The site on this target, a CXXX repeat peptide modification system protein from Dubosiella, mixes two kinds of chemistry. Its helices present leucines and alanines among charged lysines and acids, with a short loop alongside. A nanobody has to cover the nonpolar surface without stranding those charges away from water. Every structure and binding outcome described here is computed, not measured.

Target sequence: MNIEYALSDEDLEFIKNVFEKKLALEALIKSEGISANLMKDLISTYSQINAEYTNWWSKKIKELNLENSNYELQVDFENKRIVNI

Starting nanobody: EVQLVESGGGLVQPGGSLRLSCAASGSIFNSIPAAWYRQAPGKGRELVAGIVNGDLIIYADSVKGRFTISRDNAKNTLYLQMNSLRPEDTAVYYCAFYLRDYSNGITPRYWGQGTLVTVSS

Structure prediction before any mutation:
């Protein structure tokens, strides 16, 4: 069963921004030379970004009526849609 | 091959200012994050400042309020404006870019050769 759900430009811009921040923070957290205070700030920021990511997906899953399904979903940034794997 | 060239280092008095530049080759410049690291003599390399994405910027406590990281996409250049310099800021400064490898999730980090900043009275 194929899931294809078109995203608005605003939705796409938002989730792209959040996803990129999430990945960038993961890369910095894994790097070396991070003081304890800076690590605390990075982890706090990462938690906030990850909550935005999770909340966006929760809203989209509800909009798609997929709360009770086992589909694995991802954003297809090239084609501006949510698709299943 | 990725090429990063830092410049703008030099000898400066305490309280002075320097602006470091990092020219990045081609496609790497739009990579995220972009960061400045430094390494003082006899010490490990440490993260100084990073641009996570767009407006999200982080700084080490030791440089907050004194250093400003920025990027100019038109010139493929990352900057570090350093104000109110102190002797403990003496180090070789390196820019770093991370390139996401979607195929295996590894984010390779690319370094320049570094530019020396010496803060001495």
């Amino acid at each position: 069963m194929n899931i294809e759900y078109a995203l608005s430009d605003e939705d796409l811009e938002f989730i792209k921004n959040v996803f990129e921040k999430k990945l960038a923070l993961e890369a910095l957290i894994k790097s070396e030379g991070i003081s304890a205070n800076l690590m605390k700030d990075l982890i706090s920021t990462y938690s906030q970004i990850n909550a935005e990511y999770t909340n966006w997906w929760s809203k989209k899953i509800k909009e798609l009526n997929l709360e009770n399904s086992n589909y694995e979903l991802q954003v297809d940034f090239e084609n501006k849609r949510i698709v299943n794997i | 091959e990725v090429q990063l060239v830092e410049s703008g280092g030099g000898l400066v008095q305490p309280g002075g200012s320097l602006r470091l530049s990092c020219a990045a080759s081609g496609s790497i410049f739009n990579s995220i994050p972009a960061a400045w690291y430094r390494q003082a003599p006899g010490k490990g390399r440490e993260l100084v400042a990073g641009i996570v994405n767009g407006d999200l910027i982080i700084y080490a406590d030791s440089v907050k309020g004194r250093f400003t990281i920025s990027r100019d996409n038109a010139k493929n250049t990352l900057y570090l404006q350093m104000n109110s310099l102190r002797p403990e800021d003496t180090a070789v400064y390196y820019c770093a870019f991370y390139l996401r490898d979607y195929s295996n999730g590894i984010t390779p980090r690319y370094w320049g050769q570094g530019t020396l900043v010496t803060v001495s009275s």

Residues are numbered sequentially along each chain, without an antibody scheme, and belong to the nanobody unless labelled as the target's. At the outset, CDR1 and CDR3 lie along the helix running from target E20 to L28, while CDR2 also reaches target L38 and L42. The framework meets the loop at target S31 and G33, and R109 in CDR3 pairs with target E32. Each mutant is built on the working design, the best so far, and compared with it.

There is reason to expect that V52→I, Y59→W and Y98→F together weaken binding. In CDR2, I52 keeps valine's contacts with target K21, A24 and L25 and adds L28, while W59 only grazes target L38, as tyrosine did. In CDR3, F98 stays on target A27 and also reaches L28. The extra contact does not explain the decline, and the starting design stays.

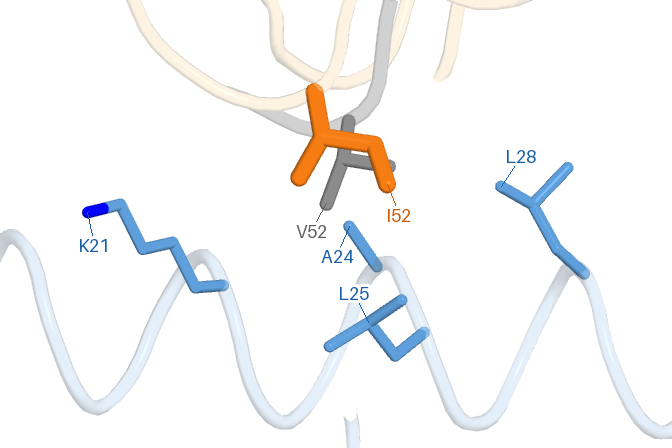
V52→I beside target K21, A24, L25 and L28, with the old side chain gray, the new one orange and target residues blue. Only one of the repeated predictions is pictured each time, with dashes for its possible hydrogen bonds; some don't hold up in repeat predictions, and the text doesn't count them.

Checked in silico, A34→T looks like an upgrade. Neither side chain at this CDR1 position touches the target consistently, and V52 even loses its contact with target A24. The benefit may be indirect, perhaps through the way threonine supports the loop. T34 joins the working design.

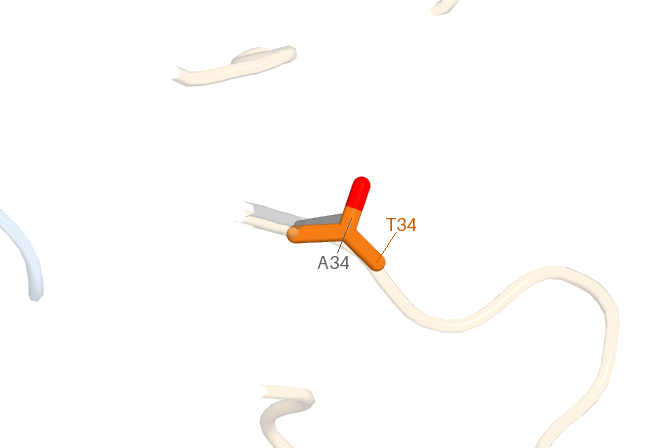
A34→T, with no target residue near enough to draw.

The predicted bottom line on Y98→R is much poorer binding. Tyrosine rests on target A27, whereas the arginine mutant cannot be placed reliably on the target. A likely reason is that this nonpolar patch offers little to repay the cost of stripping water from a charge. Y98 stays.

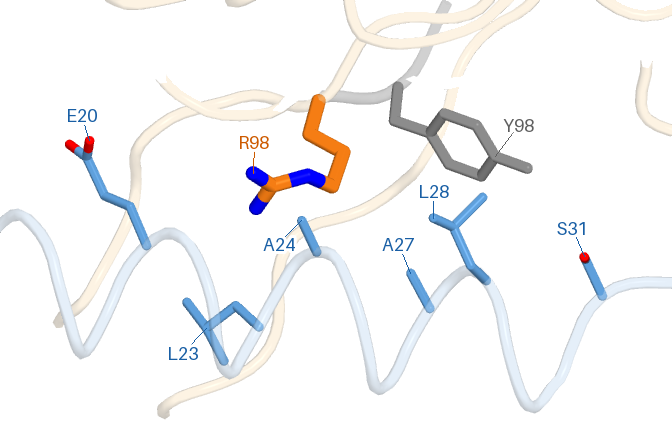
Y98→R among target L23, A24, A27 and L28.

Relative to the working design, V52→A is modelled to weaken the interaction. Valine lies against target L25, but alanine only brushes target A24. L56 picks up the contact with target L25, and R109 loses its salt bridge to target E32. A lone methyl group seems too small to fill this space, so valine is retained.

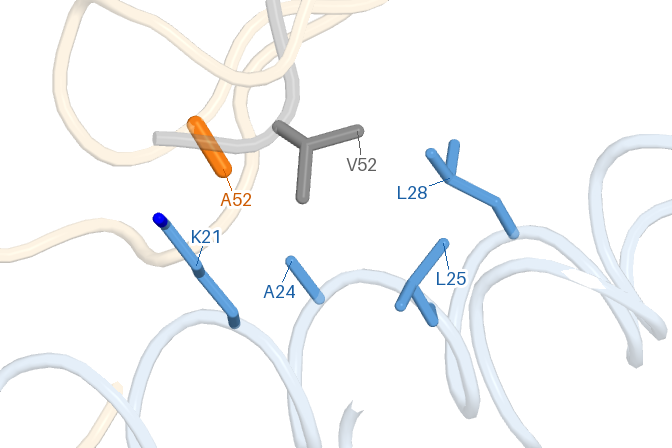
V52→A near target K21, A24, L25 and L28.

The mutant carrying I32→V and Y102→F is predicted to bind far worse. Before the change, I32 in CDR1 touches target E20, and Y102 in CDR3 covers target F19 and L23 while hydrogen-bonding to E20. Afterwards no dependable binding arrangement emerges. Either the shorter side chain or the missing hydroxyl could be responsible, and both substitutions are dropped.

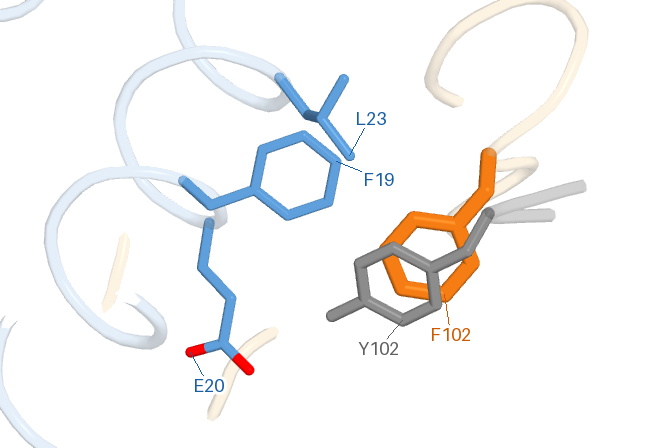
Y102→F beside target F19, E20 and L23.

I32→T on its own is expected to weaken binding. Threonine is branched like isoleucine but shorter and polar, and it fails to keep hold of target E20. Although L56 gains target T45, P33 leaves target A27 and the R109 salt bridge breaks. Isoleucine's nonpolar bulk appears to help seat CDR1, and it stays.

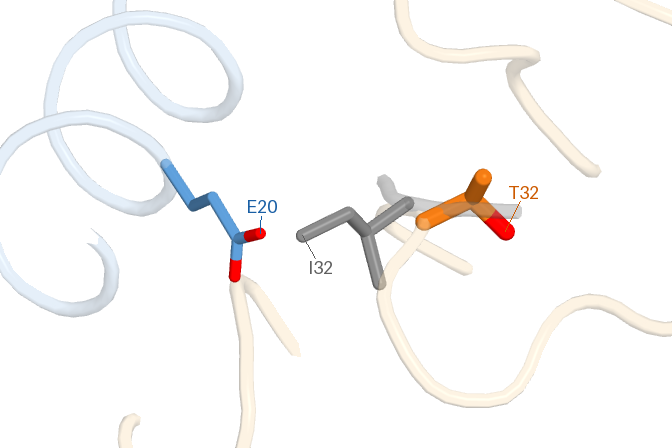
I32→T next to target E20.

In silico, N53→K with L56→I looks like an improvement. Asparagine touched only target K21, while lysine stretches along target N17, E20 and K21 and forms a salt bridge with E20. Where leucine skimmed target T45, isoleucine settles against T45 and K21. R100 loses target L23, but CDR2 now covers more surface, which plausibly explains the gain. The pair is carried forward, with the credit shared.

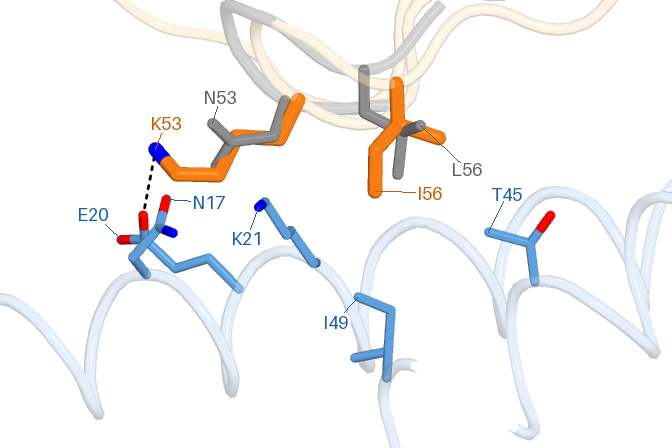
N53→K and L56→I with target N17, E20, K21, T45 and I49.

For D55→P, Y98→W and Y102→H, the computed verdict is essentially unchanged binding. Position 55 makes no lasting contact before or after. W98 extends from target A27 to L28, while H102 gives up target L23, which I106 now touches. Gains and losses may cancel, but another aromatic ring evidently can fit at 98. The working design is unchanged.

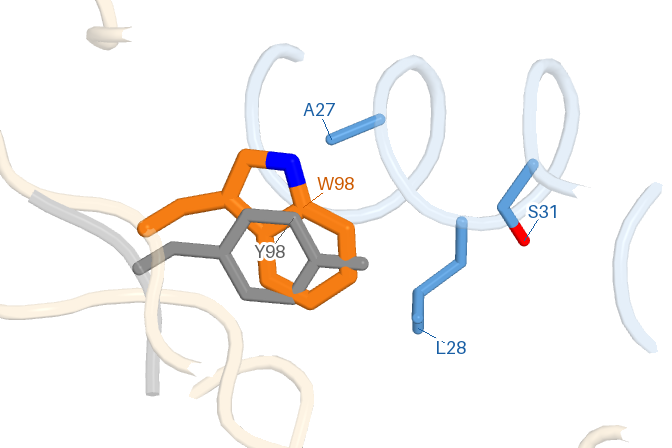
Y98→W beside target A27, L28 and S31.

Against the working design, K53→Y, Y98→E and R100→K are predicted to make the interaction much weaker. K53 and R100 both paired with target E20, and Y98 lay on target A27; the mutant has no trustworthy modelled complex. Blame cannot be assigned, although glutamate, like arginine earlier, brings a charge to the nonpolar patch at 98. None is kept.

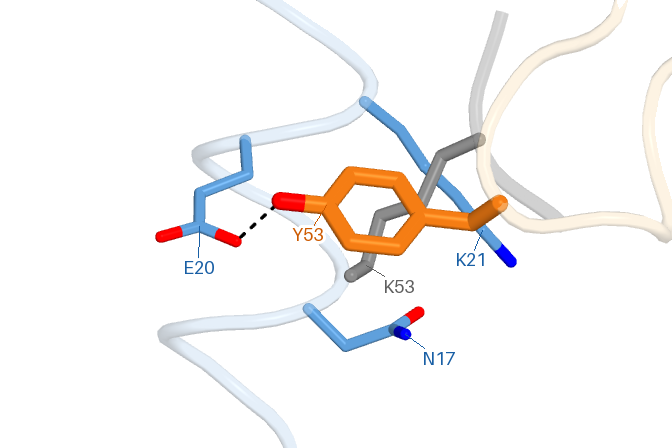
K53→Y near target N17, E20 and K21.

The P33→A mutant is judged a better binder in the prediction. Proline sat against target A24, A27 and L28, and alanine barely reaches A24 and L28. Other residues gain, however: I32 meets target L23, Y37 meets target E32, and V52 meets target K21. Removing the rigid ring may let its neighbours settle more closely. A33 enters the working design.

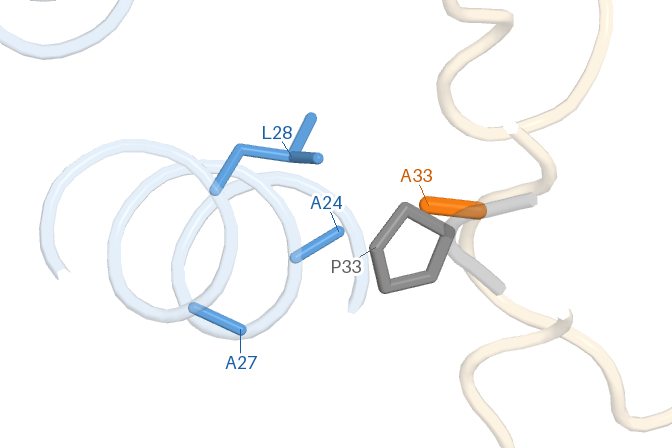
P33→A facing target A24, A27 and L28.

K53→E with R100→L is expected to leave binding neither stronger nor weaker. E53 still lies along target E20 and K21, but it loses N17 and replaces the salt bridge with a like-charge encounter. L100 keeps target L23 and adds F19, while I56 loses target I49. The lysine's salt bridge thus seems dispensable, at least with leucine at 100. The working design keeps K53 and R100.

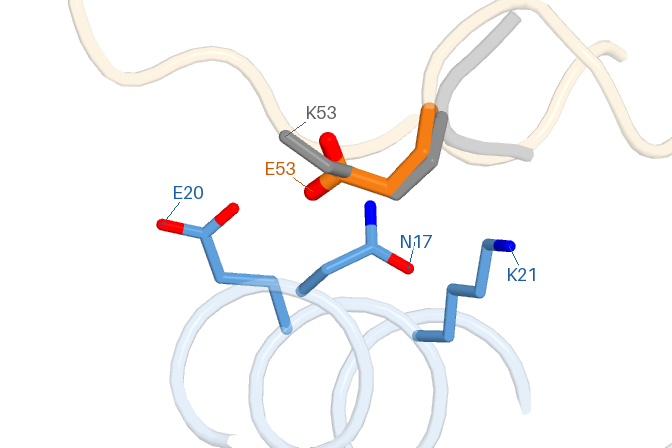
K53→E beside target N17, E20 and K21.

Modelled together, S31→V, I58→L and I106→E look like an upgrade. Positions 31 and 106 have no persistent target contact in either form, and L58 covers target L38 and L42 just as isoleucine did. Framework L47 gains a backbone hydrogen bond to target E32, as Y37 loses its contact there. A subtle reseating may be at work, but no single cause stands out. All three are adopted.

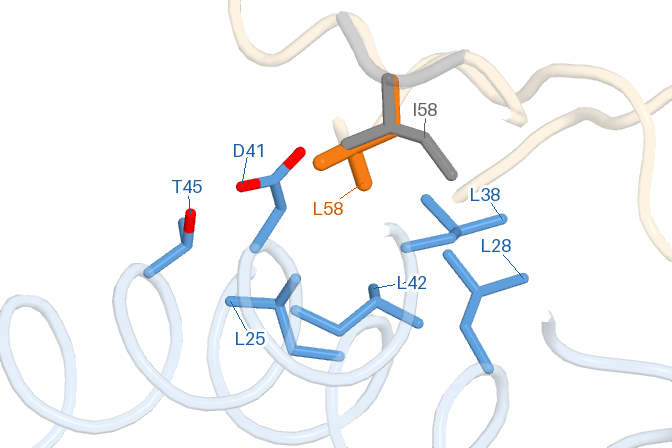
I58→L among target L25, L28, L38 and L42.

The predicted result of N30→D and L58→P is poorer binding. D30 loses a marginal contact with target K16, and P58 trades target L38 and L42 for D41. I56 lets go of target K21 and T45, and the new L47 hydrogen bond disappears. I57 reaches target L42 and R100 pairs with target E20, apparently without making up the loss. Proline may distort this strand, and neither substitution is kept.

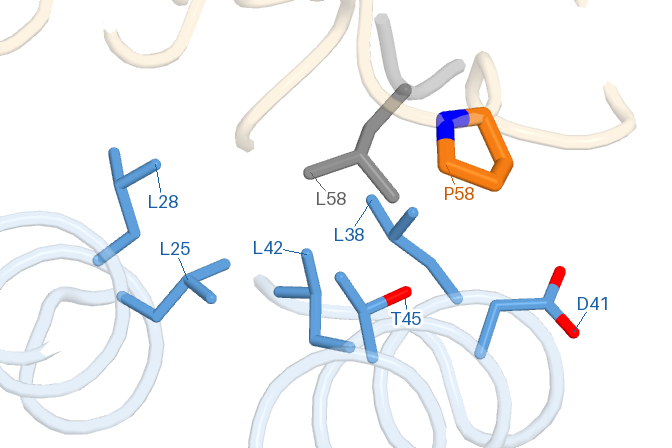
L58→P near target L38, D41 and L42.

Relative to the working design, N30→T, A35→P and R100→K leave the modelled interaction about as strong. Position 30 swaps a glancing contact with target K16 for one with E20, and P35 presses on target L28, which alanine hardly touched. K100 holds target L23 but loses F19. Y102 also loses target F19, L58 loses target L38, and the L47 bond to target E32 goes. These shifts seem to balance, and the working design stands.

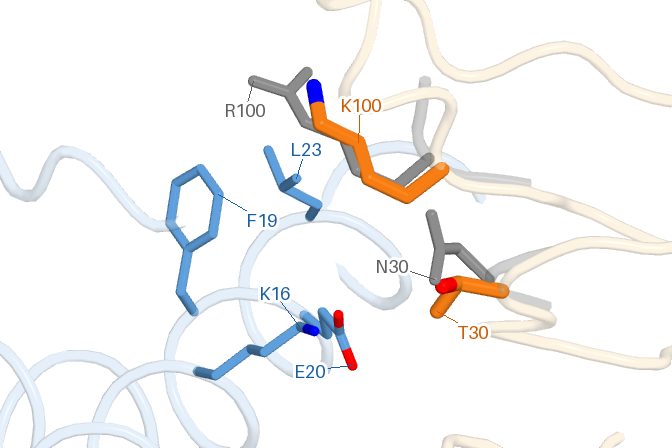
R100→K and N30→T with target K16, F19, E20 and L23.

The T107→M mutant is predicted to bind equivalently. Threonine in CDR3 scarcely reaches target L23, whereas methionine lies across L23 and A27. The added contact may only offset the cost of immobilising a flexible side chain. T107 stays.

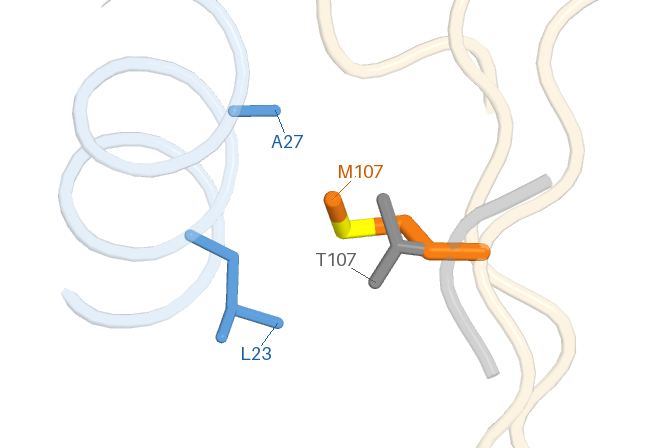
T107→M beside target L23 and A27.

There is reason to expect that I32→E with V52→Y weakens binding greatly. I32 covered target E20, L23 and A24, and V52 covered target K21, A24 and L25; the mutant yields no credible placement. Glutamate would bring negative charge near target E20, and tyrosine may be too large for valine's space. Either could be enough, and both are discarded.

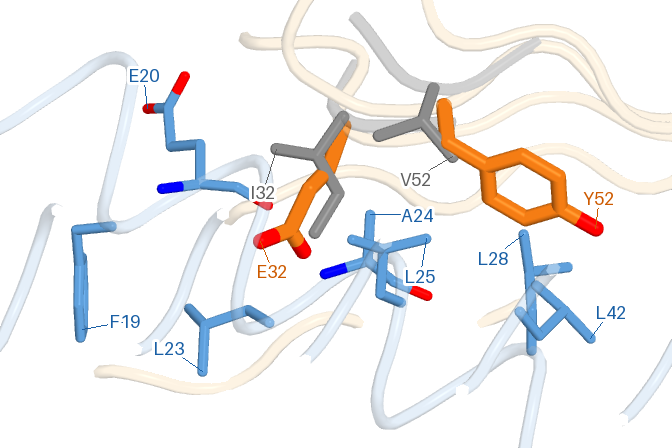
V52→Y and I32→E laid onto the earlier design's pose, near target E20, L23, A24 and L25.

Checked in silico, I32→N, I56→Y and R109→N look like a large downgrade. N32 keeps target E20 but loses L23 and A24. Y56 hydrogen-bonds to target T45 and reaches L25 while giving up K21 and I49, and N109 forfeits the salt bridge to target E32. Contacts made by L47, V52 and L58 also fall away. One new hydrogen bond apparently cannot repay such widespread losses, and the set is dropped.

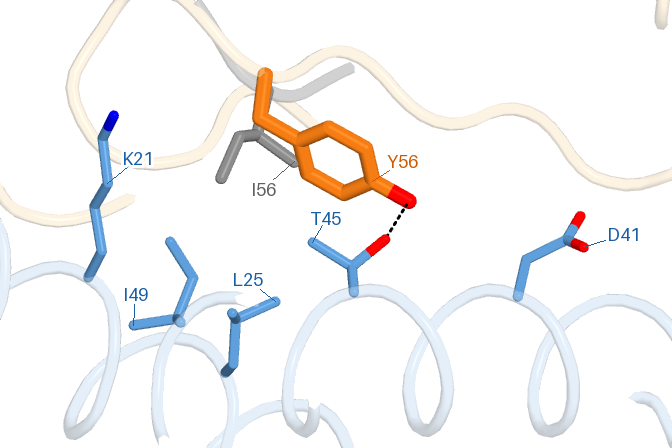
I56→Y among target K21, L25, T45 and I49.

The best design overall carries S31→V, P33→A, A34→T, N53→K, L56→I, I58→L and I106→E. It is predicted to bind far better than the start, with a confidently modelled interface.

Final nanobody: EVQLVESGGGLVQPGGSLRLSCAASGSIFNVIATAWYRQAPGKGRELVAGIVKGDIILYADSVKGRFTISRDNAKNTLYLQMNSLRPEDTAVYYCAFYLRDYSNGETPRYWGQGTLVTVSS

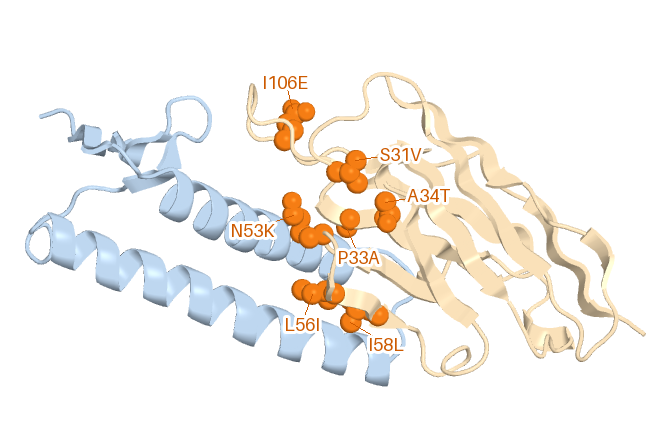
The final complex, with the target pale blue, the nanobody pale orange and side chains that differ from the start as orange spheres.

The predictions favor a continuous nonpolar surface against this target's helices. That means isoleucine at 32 over target L23 and A24, valine at 52 against target A24 and L25, and an aromatic ring at 98 over target A27 and L28. Branched aliphatic side chains at 56 and 58 extend the cover to target L38, L42, T45 and I49. Alanine is preferred to proline at 33, and threonine to alanine at 34, though neither preference comes from added direct contact.

Polar interactions surround this core. K53 and Y102 engage target E20, D55 pairs with target K21, and R109 with target E32, while positions 53 and 100 can accept other chemistry. The framework contributes through Y37, E46 and L47 on the target's loop, D61 on target N37 and K64 on target D41, although these residues were never varied. The predictions argue against charge at 98, a shorter or polar side chain at 32, and shrinking 52. With less certainty, because other substitutions came along, they also discourage enlarging 52, placing proline at 58 and removing R109.